User: The target is a CBS-domain protein from Flavobacteriia, putatively related to inosine monophosphate dehydrogenase: MGIKNFMGKRETAANVPQKFQVKDFMTRKLITFSPDQGITEVMDILLKQRITGGPVVDANNQLVGIISDTDLMHVIGESRYHNMPVGNRLVSDYMSLQPATIDEEADIFDAAARFLKTGHRRFPVTSEGKLIGQISRMDVIIAATKLKGDQWR

The starting design is a 90-residue minibinder: MKIKLEQGKPEVLQAKNGKFVVFIRKEEGGKLRIVVVWQEKLTKLQKELIKFLEKEAKEGKILMKRPNRIVFIVKDTEEVKKRIEEVIEE

The two are predicted to dock like this:
């Protein structure tokens, strides 16, 4: 009389857990903006691509900010009140500075904790200031669906 | 830290702590568009720069003024650029 079922599971206990890092799940193909880009072009891009915003990079792909639908509310609200044309308004006039970023080597659980703590919907991922990707809550959920069974049960 | 501007290409200047940033681009008519953005209490020199730019912009040439952001249109002069460089480099 033995308990063989337990022995099988003990034999797998020596396996090293798979690393789940931000760089392994982040979105690498990003829609980005430049500081000198016109705000009306940005509006068109957000609508056509069905996105709420994106990172702003300079000519060297250094991350300098984020432009979002929240920022565009300032453009729209100002234009309606004054009936002023938006054609001369630039991303640099409205973008947010110093977006919170996440390290490419951070694990997915650290990313989830940051999403909970900050309420952000996404984080740019940088390497030495250059934009290399973006991690979203959905990316973290996707990563979680690939965890081994006992981490979910 | 010398400002060199090409038409349609903004220059980005950041104080060492990243909490005070100036964007500068050429505008039509020999003018500059200057965006000043900050995230913490301004230093004396930073406040002096903003007061200088308010004078240079004259009434009607401050395109936006929010608690932590101001957009100016000013004449493209070496004095304007030097003042910005001095504050950023400090």
């Amino acid at each position: 009389m033995g308990i063989k079922n337990f022995m099988g599971k003990r034999e797998t206990a020596a396996n090293v857990p798979q690393k789940f890092q931000v760089k392994d799940f982040m979105t690498r193909k990003l829609i980005t903006f430049s500081p000198d880009q016109g705000i009306t072009e940005v509006m068109d891009i957000l609508l056509k691509q069905r996105i709420t915003g994106g990172p702003v990079v300079d000519a060297n792909n250094q991350l300098v900010g984020i432009i979002s639908d929240t920022d565009l509310m300032h453009v729209i609200g100002e234009s309606r009140y004054h009936n002023m044309p938006v054609g001369n308004r630039l991303v640099s006039d409205y973008m947010s500075l110093q977006p919170a970023t996440i390290d490419e080597e951070a694990d997915i659980f650290d990313a989830a904790a940051r999403f909970l703590k900050t309420g952000h919907r996404r984080f740019p991922v940088t390497s030495e200031g250059k934009l290399i990707g973006q991690i979203s809550r959905m990316d973290v959920i996707i990563a979680a669906t690939k965890l081994k069974g006992d981490q979910w049960r | 830290m010398k400002i060199k501007l090409e038409q349609g290409k903004p220059e980005v200047l950041q104080a060492k702590n990243g909490k005070f940033v100036v964007f500068i681009r050429k505008e039509e008519g020999g003018k500059l568009r200057i965006v000043v953005v900050w995230q913490e209490k301004l230093t004396k020199l930073q406040k002096e720069l903003i007061k200088f730019l308010e004078k240079e912009a004259k009434e009607g040439k401050i395109l936006m003024k929010r608690p932590n952001r101001i957009v100016f249109i000013v004449k493209d002069t070496e004095e304007v650029k030097k003042r910005i460089e001095e504050v950023i480099e400090e």

Where do they meet?

Expert: The binder's strands lie across target L90 to L97, with flanking contacts at target P35, D36, H74 and N88. All structures and binding changes here come from computation, and none has been checked by experiment.

User: The first trial substitutes R33H+M64F in the binder. R33 forms a salt bridge with target D93, hydrogen-bonds to the target N88 backbone and touches target L90. M64 rests on target Y94. What happens?

Expert: Computed binding goes down, so the start remains the working design. The variant cannot be placed reliably. Histidine is shorter than arginine and mostly neutral, which may cost the salt bridge, but either substitution could be responsible.

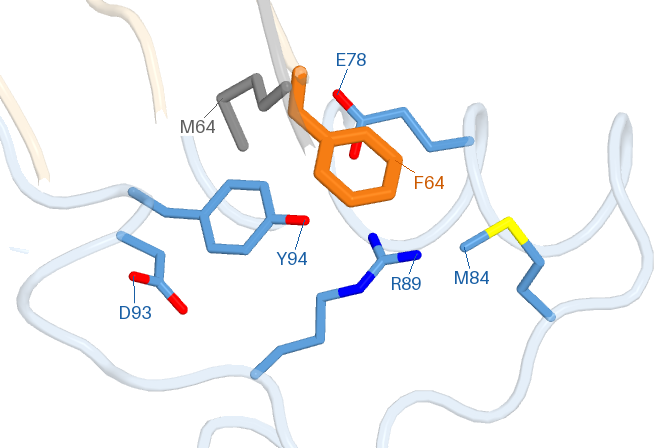
M64F overlaid on the earlier pose near target M84, D93 and Y94, with the old side chain gray, the new one orange and target residues blue. Each close-up shows one of several predicted models, with close polar atoms joined by dashes; the text goes by what most predictions agree on, which may be fewer bonds.

User: What about R33W alone, at that contact with target N88, L90 and D93?

Expert: It lowers computed binding, and no dependable pose emerges. Tryptophan offers a broad nonpolar face but no positive charge, so it probably cannot replace arginine beside the aspartate.

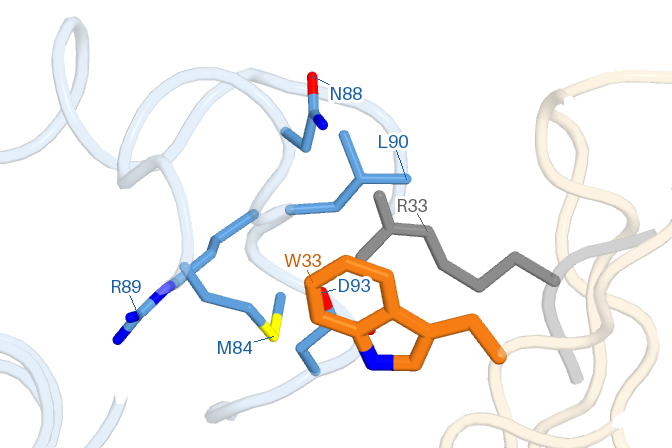
R33W beside target N88, L90 and D93.

User: Binder V35 sits against target S92 and D93. How does V35A fare?

Expert: Computed binding goes up, making this the working design. A35 only grazes those residues, and binder R25 leaves target L90. However, binder R66 gains a salt bridge to target E78, a hydrogen bond to the target D93 backbone and contact with target Y94. The smaller side chain may let the sheet settle into a better fit.

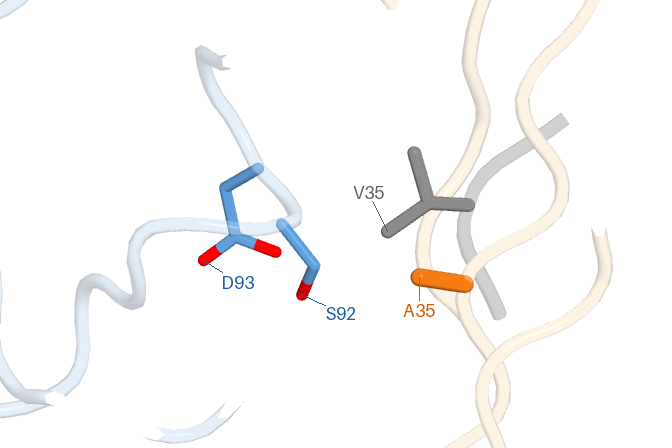
V35A beside target S92 and D93.

User: And N17K+F20W? Binder N17, in a loop, skims target Q98, and F20, on a strand, skims target L97.

Expert: The pair brings computed binding down. Neither new residue keeps a steady contact, while binder Q14 loses target V64 and binder R66 loses target Y94. Added bulk may shift the binder, though the cause is unclear.

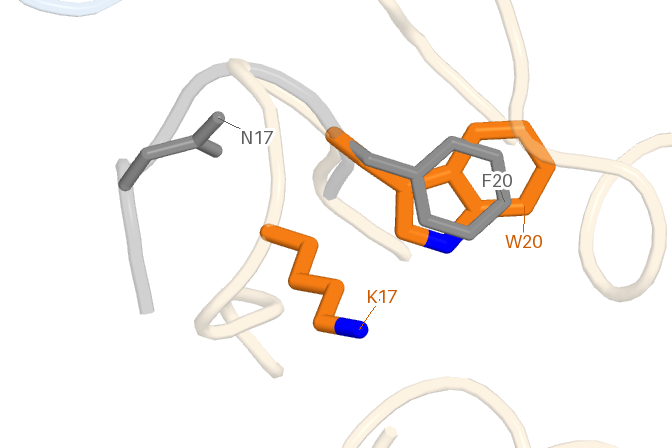
N17K+F20W, with the earlier binder overlaid on the new pose.

User: Binder P10, in a loop, touches target D36, and Q14, on the first strand, touches target V64. What does P10M+Q14R do?

Expert: Computed binding goes up sharply, and both substitutions join the working design. M10 covers target P35 and D36, and R14 hydrogen-bonds to the target L63 backbone. Binder F23 gains target V64, though binder R66 loses target Y94. Longer, flexible side chains plausibly reach more of this edge of the site, but the credit cannot be divided.

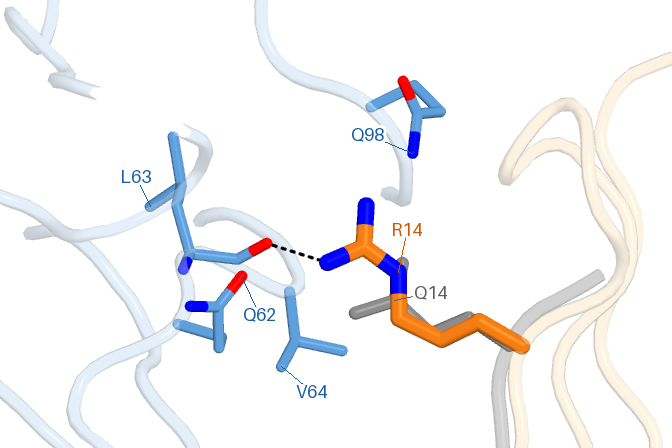
Q14R near target Q62, L63, V64 and Q98.

User: Binder R66 now pairs with target E78 and hydrogen-bonds to target H74 and the target D93 backbone. What follows from R66D?

Expert: Computed binding drops. D66 loses those interactions and puts a negative charge near target E78, so repulsion probably adds to the cost. Binder G18 also loses its backbone hydrogen bond to target Q98, and binder F23 parts from target V64.

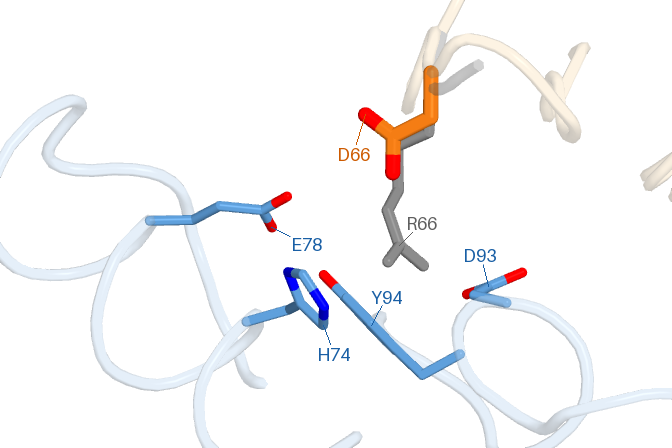
R66D among target H74, E78, D93 and Y94.

User: How about R33F, where arginine still meets target N88, L90 and D93?

Expert: Computed binding falls steeply, with no trustworthy placement. Phenylalanine could suit a neighboring leucine, but its ring supplies neither the salt bridge nor the hydrogen bond. As with tryptophan, nonpolar bulk appears insufficient.

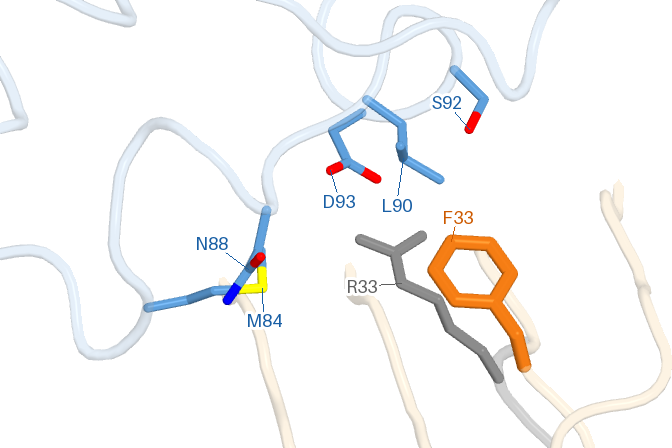
R33F near target N88, L90 and D93.

User: M10K+F23V changes two nonpolar residues. M10 touches target P35 and D36, while F23 nestles among target P35, V64, S92 and M95. What is the result?

Expert: A large drop in computed binding, and the pose is too uncertain to read. Valine may be too short to span that patch, though the lysine could also contribute.

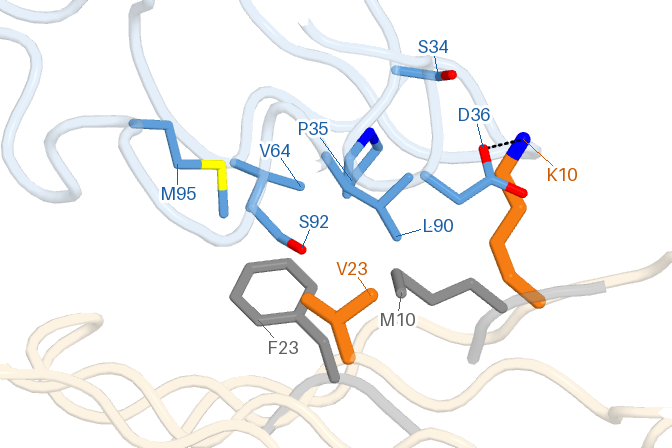
M10K+F23V with target P35, D36, V64, S92 and M95.

User: Does N17Y change anything at the loop's faint contact with target Q98?

Expert: Computed binding holds about level, and the working design keeps N17. Y17 makes a backbone hydrogen bond to target Q98 while binder G18 loses one, which looks like an even exchange.

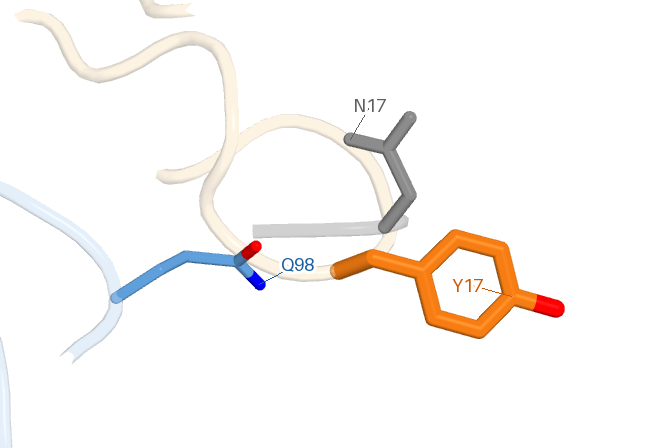
N17Y beside target Q98.

User: What about F23Y+R66E? F23 occupies the patch around target V64 and M95, and R66 engages target H74, E78 and D93.

Expert: Computed binding goes far down, without a reliable pose. Glutamate may repel target E78, as suggested for aspartate, and tyrosine's hydroxyl may fit poorly in a largely nonpolar patch. This trial cannot separate the two.

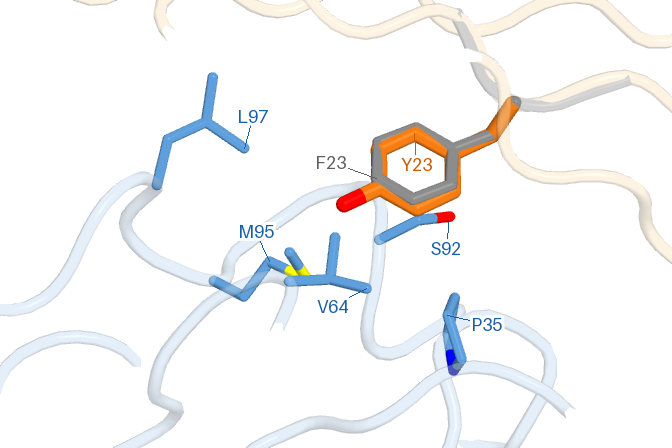
F23Y overlaid on the earlier pose, near target P35, V64, S92 and M95.

User: The binder's own L63 leans on target M84. How does L63T do?

Expert: It takes computed binding down. T63 has no lasting target contact, and hydrogen bonds vanish from binder R14 to target L63 and from binder R66 to target H74, although R66 regains target Y94. Threonine is probably too short and polar to replace leucine against methionine.

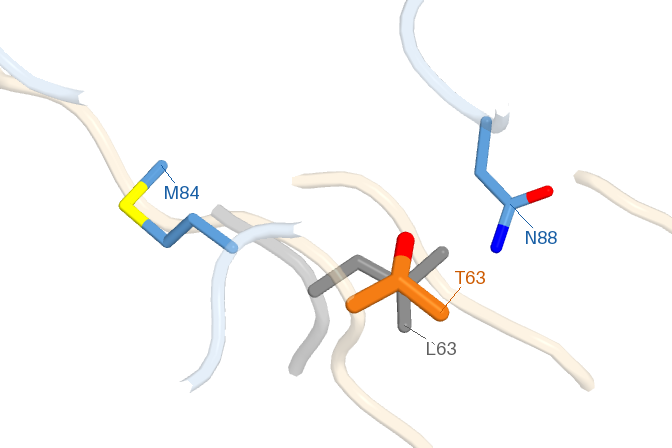
Binder L63T near target M84 and N88.

User: In R14H+F23I, the old arginine bonds to the target L63 backbone, and the old ring contacts target P35, V64, S92 and M95. Where does that lead?

Expert: To much lower computed binding. H14 merely brushes target Q98. I23 touches target S92 and L97 but misses the ring's other partners. Both replacements seem to lack reach, though their separate costs are unknown.

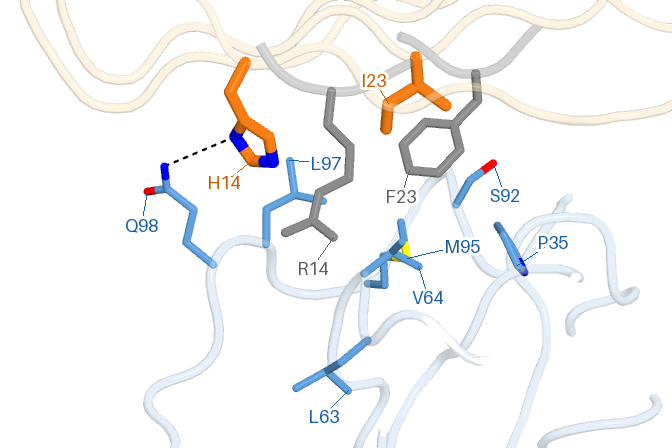
R14H+F23I with target P35, L63, V64, S92, M95, L97 and Q98.

User: G18H+Q39I alters two loops. G18 has a backbone hydrogen bond to target Q98, and Q39 lies against target L97. What changes?

Expert: Computed binding is essentially unchanged, so neither is kept. H18 loses the bond and only skims target L97, while I39 preserves contact with that leucine. The G18 bond may be dispensable, or isoleucine may offset its loss.

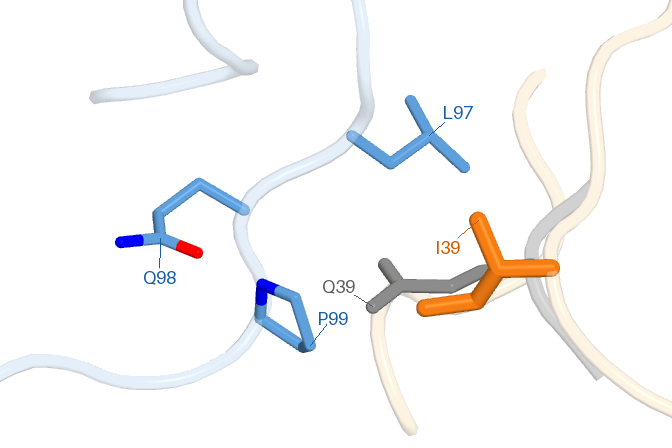
Q39I beside target L97, Q98 and P99.

User: And W38L+Q39T? W38 grazes target L97, which Q39 contacts more fully.

Expert: Here computed binding goes down a long way. Neither replacement stays in contact with the target. Binder V12 and F23 both lose target V64, and binder R66 loses its hydrogen bond to target H74. Such scattered losses suggest the sheet sits differently, through either substitution or both.

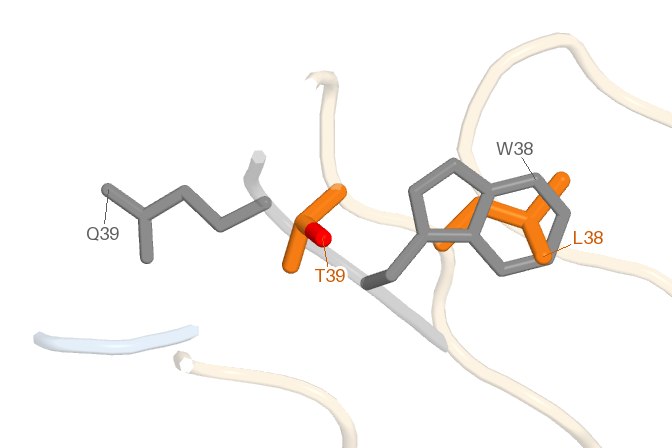
W38L+Q39T, with the earlier binder overlaid on the new pose.

User: Binder K19 lightly touches target L97 and Q98, and binder V71 just reaches target D93. What comes of K19Q+V71L?

Expert: Computed binding stays about the same, and the working design stands. Q19 brushes target L97. L71 gains target M84, but binder M64 loses it, and binder R14 loses its bond to the target backbone. The gains and losses may cancel.

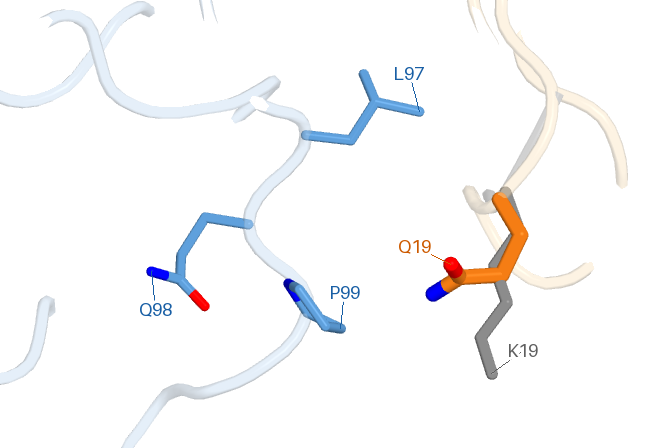
K19Q near target L97, Q98 and P99.

User: R33H+R69K replaces two arginines. R33 meets target N88, L90 and D93, while R69 bonds to the backbone of target D93 and M95 and touches target Y94. How does it fare?

Expert: Computed binding falls markedly. H33 retains target L90 and hydrogen-bonds to target D93, but lacks the salt bridge and the bond to target N88. K69 keeps the backbone bonds but loses target Y94. Binder R14, M64 and R66 also shed interactions, though binder V71 gains target D93. Arginine's long reach and flat, charged tip probably matter at one or both positions.

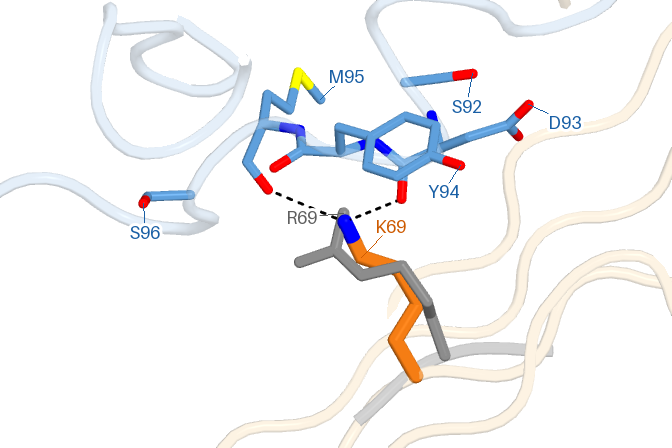
R69K beside target D93, Y94 and M95.

User: What about F23Y+M64R? F23 sits in the patch around target V64, and binder M64 lies against target M84, D93 and Y94.

Expert: Computed binding is far lower, and the predictions settle on no clear pose. Both substitutions add polarity at partly nonpolar contacts, which may be costly. F23Y is never tried alone, so its share remains uncertain.

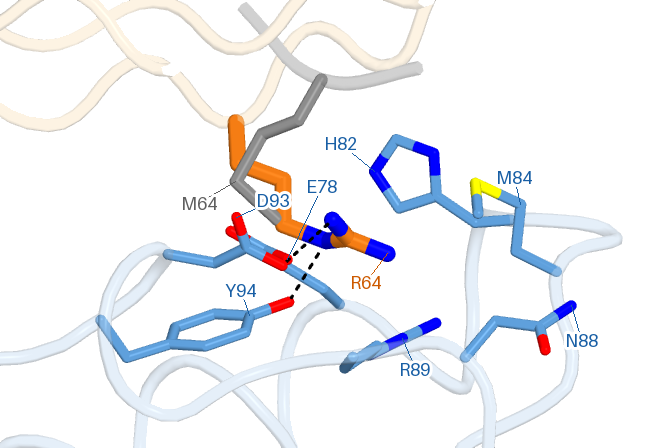
M64R among target E78, M84, D93 and Y94.

User: In Q39K+N68D, Q39 rests on target L97, while loop residue N68 has no stable target contact. What happens?

Expert: Computed binding goes up, and this becomes the working design. K39 still touches target L97 and adds hydrogen bonds to the backbone of target L97 and Q98. D68 makes no steady contact. Binder R14 and G18 lose their bonds to target L63 and Q98, respectively, and binder R66 loses its salt bridge to target E78. Lysine's amine reaching backbone carbonyls could explain the gain, but an indirect effect of D68 remains possible.

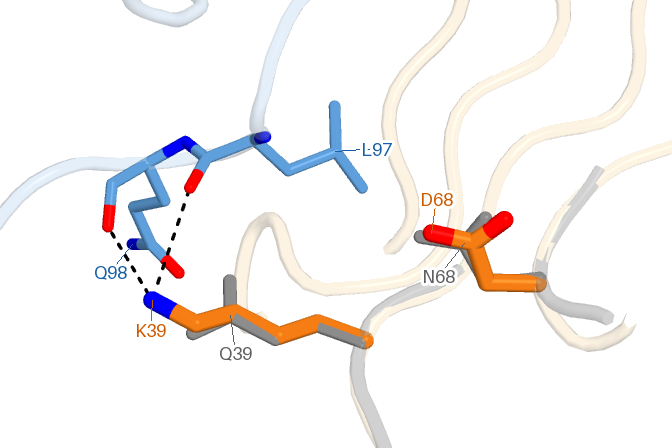
Q39K+N68D with target L97 and Q98.

User: Which design is best overall?

Expert: The one carrying P10M+Q14R+V35A+Q39K+N68D: MKIKLEQGKMEVLRAKNGKFVVFIRKEEGGKLRIAVVWKEKLTKLQKELIKFLEKEAKEGKILMKRPDRIVFIVKDTEEVKKRIEEVIEE

Its computed binding is far above the start's, and its interface is predicted with confidence. In it, binder R14 forms a salt bridge with target D58.

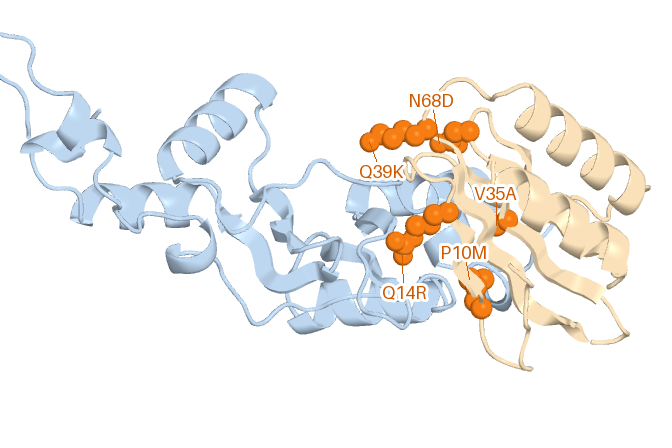
The final complex, with the target pale blue, the binder pale orange and side chains that differ from the start as orange spheres.

User: So what does this target want from a binder?

Expert: The predictions favor long, positive side chains that reach its acidic residues and exposed backbone. Single substitutions make the clearest case for binder R33, at target N88 and D93, and binder R66, at target H74 and D93. Paired substitutions lend less direct support to binder R14 near target D58, binder K39 at target L97 and Q98, and binder R69 at target D93 and M95.

They also favor nonpolar contacts: binder M10 over target P35, binder F23 between target P35, V64 and M95, and binder L63 and M64 near target M84. Binder V21 and V37 flank target L97 but are untested. At binder position 35, small alanine is preferred to valine.

On the binder, the predictions argue against aromatic rings at 33, negative charge at 66 and a short polar residue at 63. More tentatively, they discourage replacing F23 or M64, or shrinking positions 38 and 39 together.